The target was a thioesterase domain-containing protein.

Target sequence: MAELDEQLNEKMGIEVTDWNPDRVVATMPVKGNRQPYGLLHGGANAVLAEAAGSVCAALQSDGKPTVGLELSCTHHRGVREGIVTAVATPVHVGRTTVTVEIVLTDEQDRRTCTARLTCMVLQTVPGS

Starting minibinder sequence: SNMKDYIRKYKKFISYIVKNSPKAAEIYKKLAKKYGLKKIKTDEELFKFLKDVAKEIIKEVLMQ

Nothing was measured in a laboratory: the structures were computed, and each outcome was judged from the predicted interface.

Trial 1 replaced I with Y at position 58, in helix 3 of the binder, where the isoleucine lay against target W19, A58 and L59. Predicted binding was essentially unchanged, and the starting design remained the incumbent, the best design so far. The tyrosine kept target W19 but traded the other two residues for target V55. One set of nonpolar contacts seemed to be worth about as much as the other.

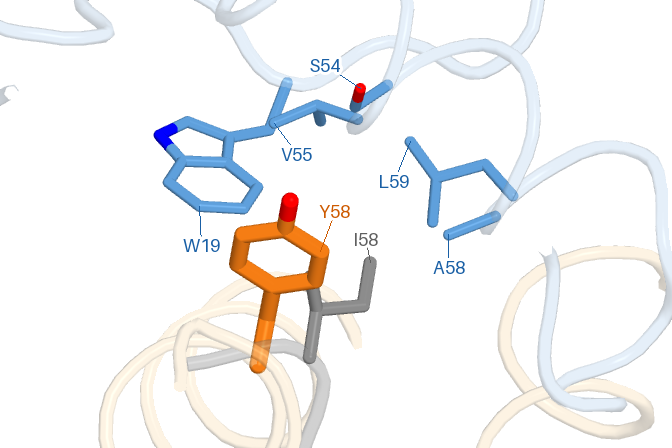
I to Y at binder position 58 near target W19, V55, A58 and L59, with the old side chain gray, the new one orange and target residues blue. Throughout, dashed lines are the polar contacts of just the one model drawn; the text counts only contacts that most of the models share.

Trial 2 changed I to Q at position 17, in helix 1, where the isoleucine touched target G63. Predicted binding was far stronger, and the variant became the incumbent. The glutamine hydrogen-bonded to the backbone of target G63. Glycine leaves its backbone accessible, which probably suited an amide better than a hydrocarbon. Elsewhere, binder K51 gained hydrogen bonds with target W19 and N20, while binder K12 lost its salt bridge to target D62.

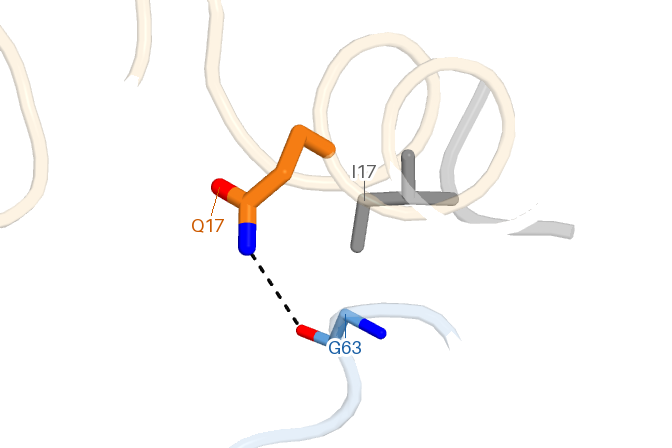
I to Q at binder position 17, beside target G63.

In trial 3 the replacement was Y to L at position 10, in helix 1. The tyrosine touched target W19, P21 and L59 and made hydrogen bonds to target N20 and the W19 backbone. The variant ranked worse and was set aside. Leucine reached only target P21, and binder F13 lost contact with target G63. A shorter side chain without a hydroxyl could make neither hydrogen bond, a likely cost in this design.

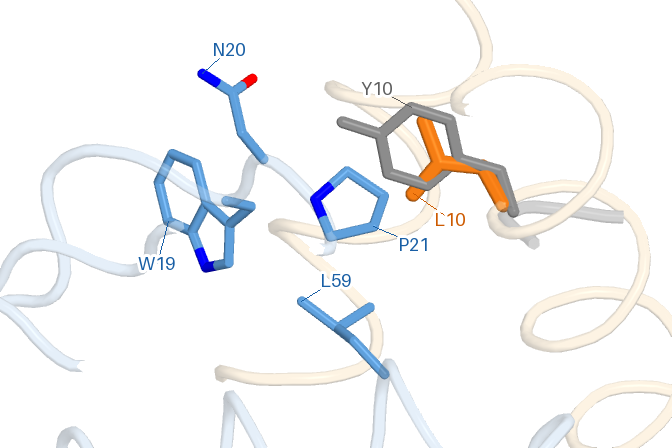
Y to L at binder position 10, with target W19, N20, P21 and L59.

Trial 4 combined Y to L at position 10 with M to E at position 63. The tyrosine had the contacts just described, and the methionine, in the binder's terminal loop, rested on target N9 and V16. Predicted affinity was lower than the incumbent's. Leucine again touched only target P21, and the glutamate found no lasting partner. Since the leucine alone had already ranked worse, the glutamate's own effect was unclear.

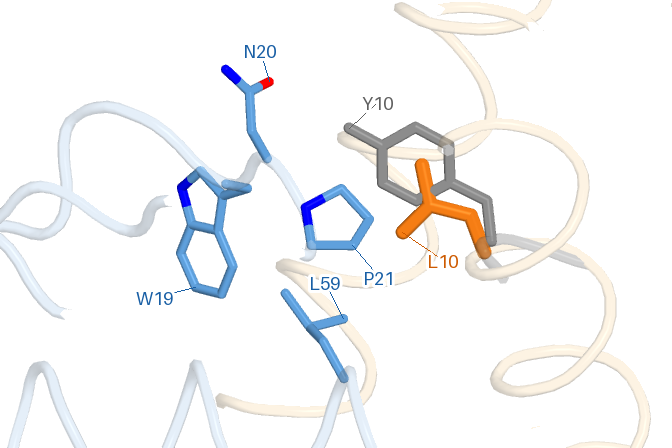
Y to L at binder position 10, shown among target W19, N20, P21 and L59.

Trial 5 changed K to L at position 59, in helix 3, where the lysine had no consistent contact with the target. The replacement was predicted to strengthen binding and was carried forward. The new leucine settled against target W19, although binder M63 left target N9 and V16. The broad indole ring of tryptophan is a good partner for an aliphatic side chain, and this added nonpolar contact was the likely gain.

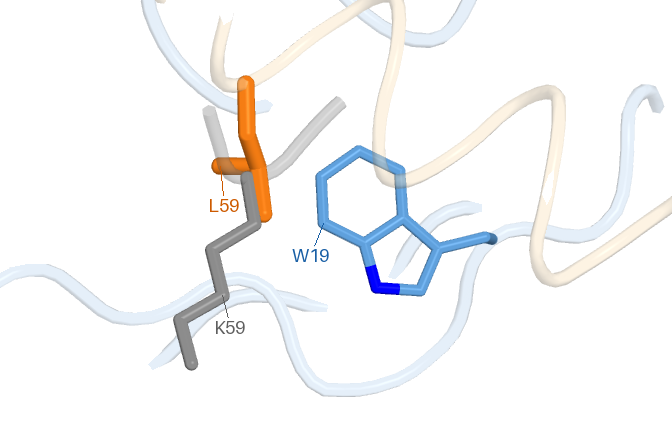
K to L at binder position 59, next to target W19.

Trial 6 made the replacement K to N at position 12, in helix 1, where the lysine lay against target D62. Predicted binding was weaker, so the lysine stayed. The asparagine still touched target D62 and even hydrogen-bonded to it. A positive charge near that aspartate may have mattered more than a neutral hydrogen bond, even without a salt bridge in the incumbent.

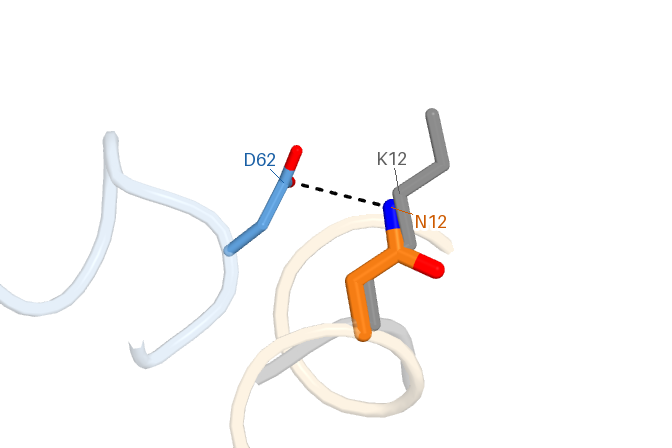
K to N at binder position 12, beside target D62.

Trial 7 paired Y to N at position 6 with Y to L at position 10, both in helix 1. Binder Y6 touched target N20, P21 and D22 and hydrogen-bonded to the last, while binder Y10 bonded to target W19 and N20 and touched target P21 and L59. The pair ranked better and entered the incumbent.

The asparagine hydrogen-bonded to both target N20 and D22, and the leucine touched target P21. Binder K9 gained a salt bridge to target D22 and binder F47 met target N20, though binder D5 also came near the like charge of target D22. Two smaller side chains may have let the helix sit closer to this loop. Leucine at position 10 had ranked worse alongside binder Y6, so its value seemed to depend on its neighbor, but the asparagine was never tried alone.

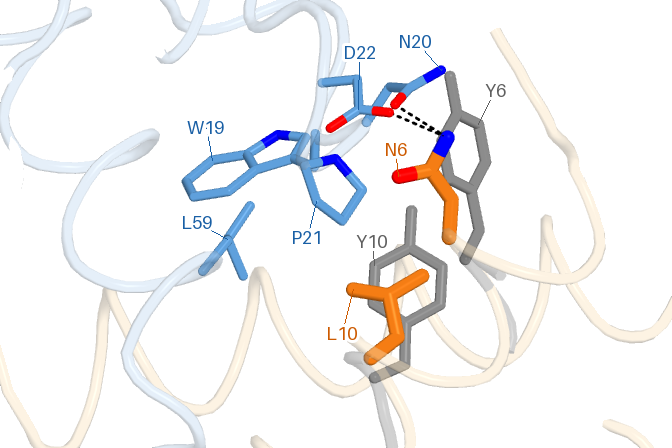
Y to N at binder position 6 and Y to L at position 10, with target W19, N20, P21, D22 and L59.

Trial 8 changed N to Y at position 6 and L to M at position 10. The asparagine had bonded to target N20 and D22, and both residues touched target P21. Predicted affinity was far lower, and neither replacement was kept. The tyrosine hydrogen-bonded only to target D22, the methionine reached target P21 and L59, and binder K9 and F13 lost their packing against target Q60 and L59, respectively. This fitted the idea that bulk here hindered the seating of helix 1.

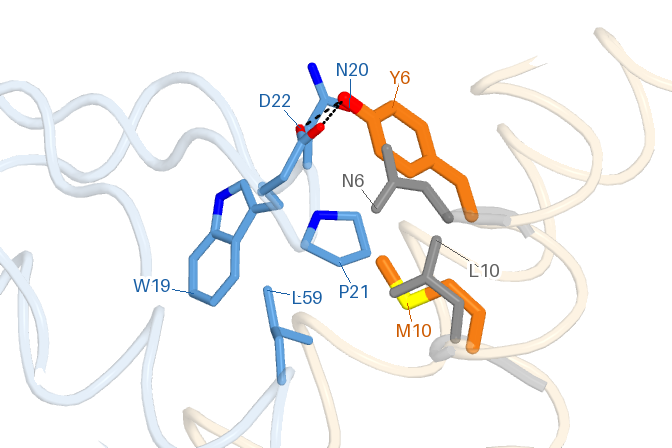
N to Y at binder position 6 and L to M at position 10, with target N20, P21, D22 and L59.

Trial 9 brought together K to R at position 9, in helix 1, and K to L at position 51, in helix 3. Binder K9 touched target P21, hydrogen-bonded to target Q60 and formed a salt bridge with target D22. Binder K51 formed another with target D18 and lay against target W19. The variant ranked far worse and could not be placed reliably on the target, so its contacts were unknown. Leucine cannot form a salt bridge, a plausible cause, but the bulkier arginine could also have contributed.

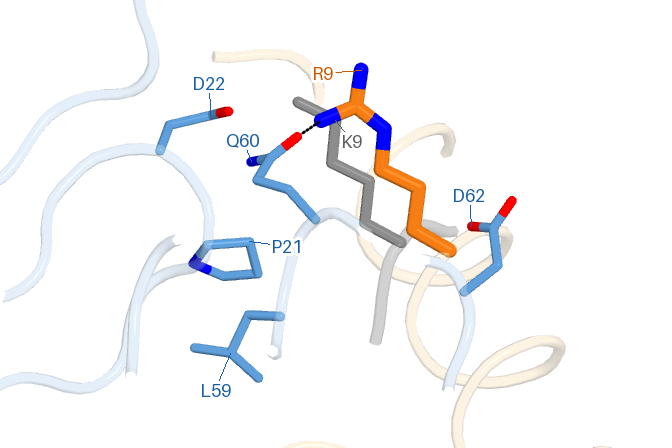
K to R at binder position 9, with target P21, D22, Q60 and D62.

Trial 10 changed only K to W at position 51, the lysine that engaged target D18 and W19. Predicted binding was far weaker, and the incumbent stood. Again no trustworthy arrangement of the complex emerged. Both variants lacking this lysine had fared very poorly, which suggested that its charge pairing with target D18 helped anchor helix 3.

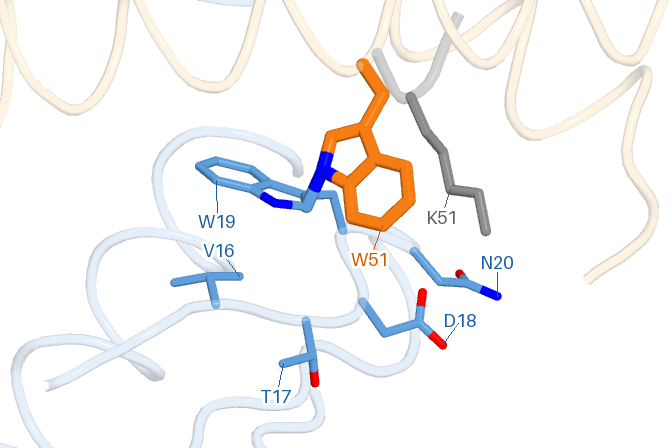
K to W at binder position 51, with target D18, W19 and N20.

In trial 11 the replacement was F to W at position 13, in helix 1, where the phenylalanine sat against target A58, L59 and G63. This was predicted to weaken binding and was dropped. The tryptophan kept target L59 and G63 and hydrogen-bonded to the backbone of target A58. However, binder K9 no longer packed against target Q60, nor binder I58 against target L59, so the larger ring probably displaced its neighbors.

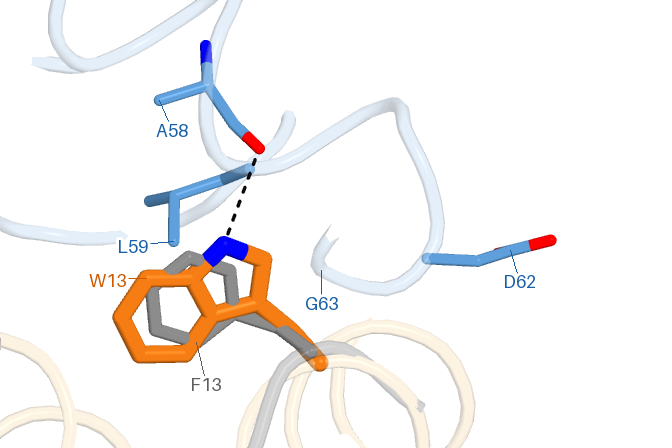
F to W at binder position 13, among target A58, L59, D62 and G63.

Trial 12 changed K to I at position 55, in helix 3, where the lysine lay along target W19. The variant ranked far worse, and the lysine was retained. Isoleucine also touched target W19, but over in helix 1, binder N6 lost its hydrogen bonds to target N20 and D22. A stiff, branched side chain may have altered how the binder sat, though the local contacts did not explain so large a drop.

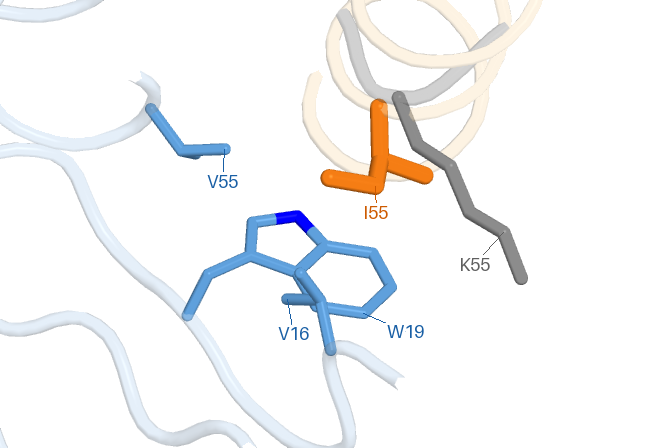
K to I at binder position 55, with target V16, W19 and V55.

Trial 13 combined F to L at position 13 with I to T at position 58. The phenylalanine touched target A58, L59 and G63, and the isoleucine touched target W19 and L59. Predicted affinity was much lower, leaving the incumbent in place. The leucine met target L59, D62 and G63, while the threonine kept only target W19. Shrinking both residues probably thinned the nonpolar cover around target L59, although their effects could not be separated.

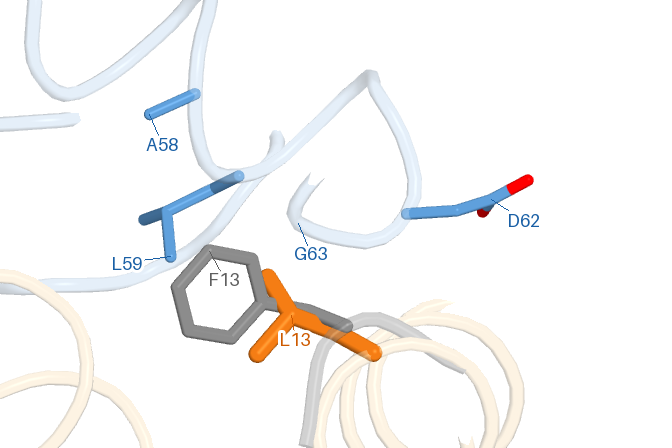
F to L at binder position 13, with target A58, L59, D62 and G63.

Trial 14 made the replacements Y to W at position 16, in helix 1, and F to H at position 47, in helix 3. The tyrosine rested on target G63 and K64, and the phenylalanine on target N20. The variant ranked about level with the incumbent and was not adopted. The tryptophan extended to target P65 and V125, and the histidine hydrogen-bonded to target N20 while binder N6 lost its bond there. The exchanges may simply have balanced out.

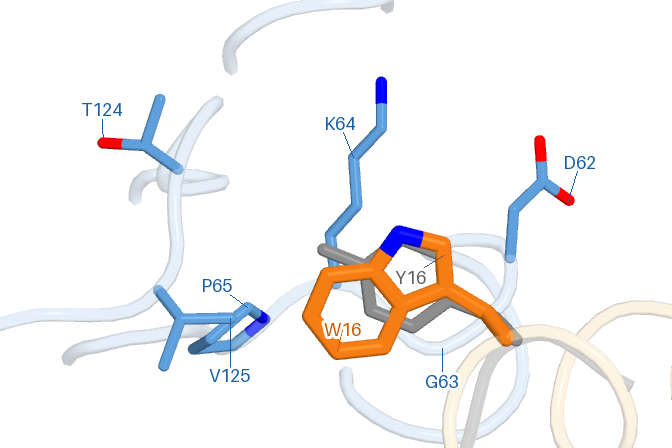
Y to W at binder position 16, with target G63, K64, P65 and V125.

Trial 15 changed Q to W at position 64, the binder's C-terminal residue, which touched target M1. Predicted affinity stayed about the same, and the glutamine was kept. The tryptophan lay against target N9, V16, A51 and V55. These extra contacts brought no evident benefit, perhaps because pinning down a mobile chain end carries its own cost.

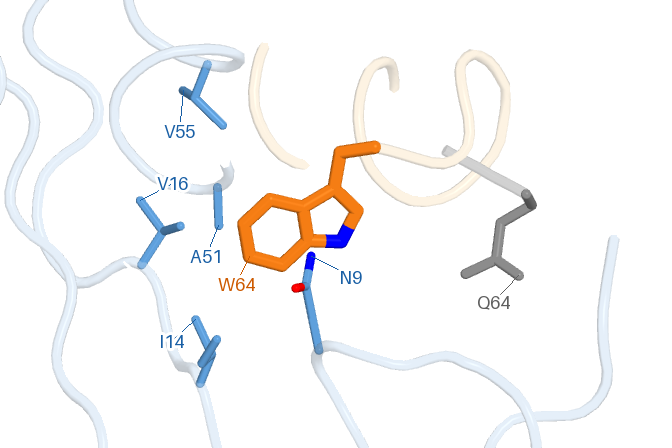
Q to W at binder position 64, with the old binder laid onto the new pose near target N9, V16, A51 and V55.

Trial 16 paired F to L at position 47 with A to S at position 54, both in helix 3. The phenylalanine touched target N20, and the alanine only grazed target L59. Predicted binding was stronger, and both replacements joined the incumbent. Each new side chain merely brushed its predecessor's partner. Binder K51 gained a hydrogen bond to target N20, binder N6 traded its bond there for one to the backbone of target D22, and binder K9 lost its salt bridge. Any benefit was probably indirect and could not be assigned to either replacement.

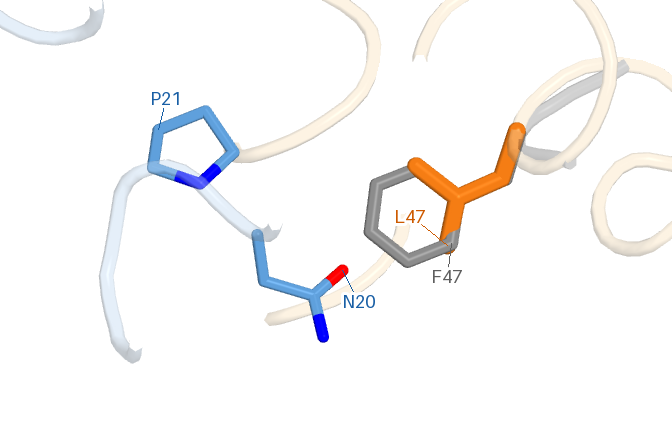
F to L at binder position 47, near target N20 and P21.

Trial 17 changed L to F at position 10 and Q to M at position 64. The leucine sat on target P21, and the glutamine by then made only glancing contact with target M1. The variant ranked worse and was discarded. The phenylalanine added target L59 and the methionine rested on target M1, but binder N6 lost its packing and backbone hydrogen bond with target D22. The larger ring may have pushed that neighbor away, though it was not tested separately.

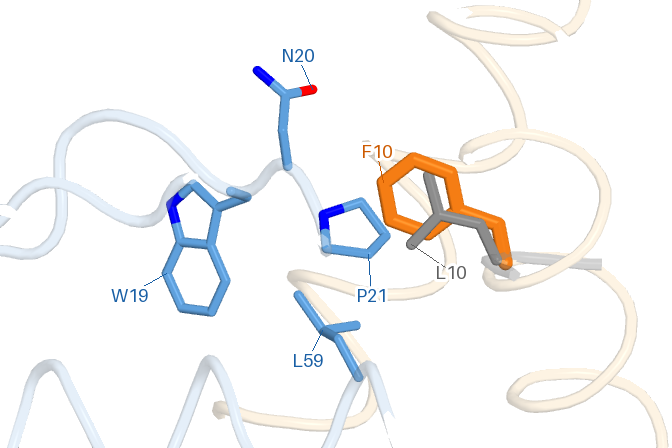
L to F at binder position 10, with target W19, N20, P21 and L59.

Trial 18 combined K to G at position 9 with K to A at position 55. Binder K9 touched target P21 and hydrogen-bonded to target Q60, and binder K55 lay on target W19. Together the replacements were predicted to weaken binding greatly, and both lysines stayed. The variant's placement was too uncertain to yield contacts. Removing two long interface side chains was a likely cause, and glycine may also have destabilized helix 1.

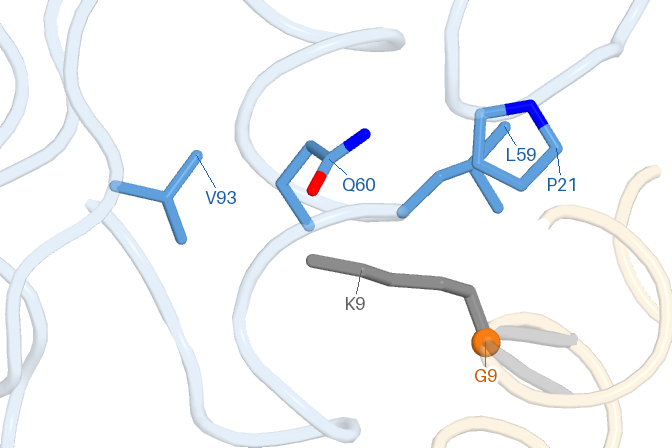
K to G at binder position 9, with the variant laid onto the earlier design's pose near target P21, L59, Q60 and V93.

Trial 19 changed N to H at position 6 and S to W at position 54. The asparagine touched target P21 and bonded to the side chain and backbone of target D22, while the serine scarcely reached target L59. Predicted binding was far weaker, and the incumbent held. The histidine kept a hydrogen bond to target D22, but not the one to its backbone. The tryptophan touched target W19, N20, P21, V24, V55 and L59, and the binder shifted, with its K9, F13 and Y16 losing target P21, G63 and K64, respectively. The indole may have acted as a wedge, although the histidine could have shared the blame.

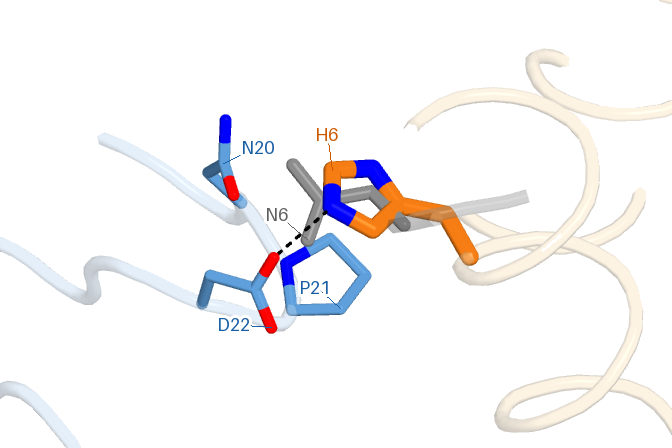
N to H at binder position 6, with target N20, P21 and D22.

The best design overall came from trial 16 and ranked far better than the start, with a confidently predicted interface. It carried Y to N at position 6, Y to L at position 10, I to Q at position 17, F to L at position 47, A to S at position 54 and K to L at position 59.

Final sequence: SNMKDNIRKLKKFISYQVKNSPKAAEIYKKLAKKYGLKKIKTDEELLKFLKDVSKEIILEVLMQ

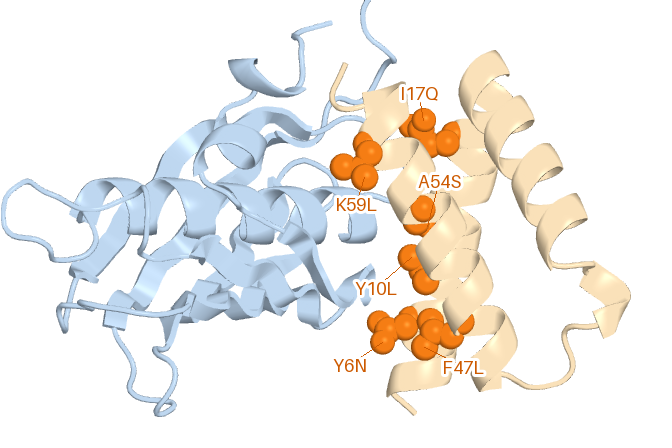
The whole final complex, with the target pale blue, the binder pale orange and the side chains that differ from the start as orange spheres.

Against this target, the predictions favored a helix 1 that met two loops with polar side chains. Glutamine at binder position 17, bonded to the backbone of target G63, gave the clearest single gain. Asparagine at position 6 and leucine at position 10 were favored as a pair against target P21 and D22. The binder also retained lysines at positions 9 and 12, facing target Q60 and D62, phenylalanine at position 13 over target A58 and L59, and an aromatic ring at position 16.

In helix 3, the predictions favored surrounding target W19 with lysines at binder positions 51 and 55 and nonpolar side chains at 58 and 59, with binder K51 also pairing with target D18. Leucine at position 47 and serine at position 54 were favored together. The changes to avoid were replacing the lysines at positions 9, 12, 51 and 55, shrinking positions 13 and 58 together, and adding bulk at positions 6, 10, 13 or 54, though several of these were seen only in combination. Larger side chains often touched more of the target without raising predicted affinity, and several did so at their neighbors' expense.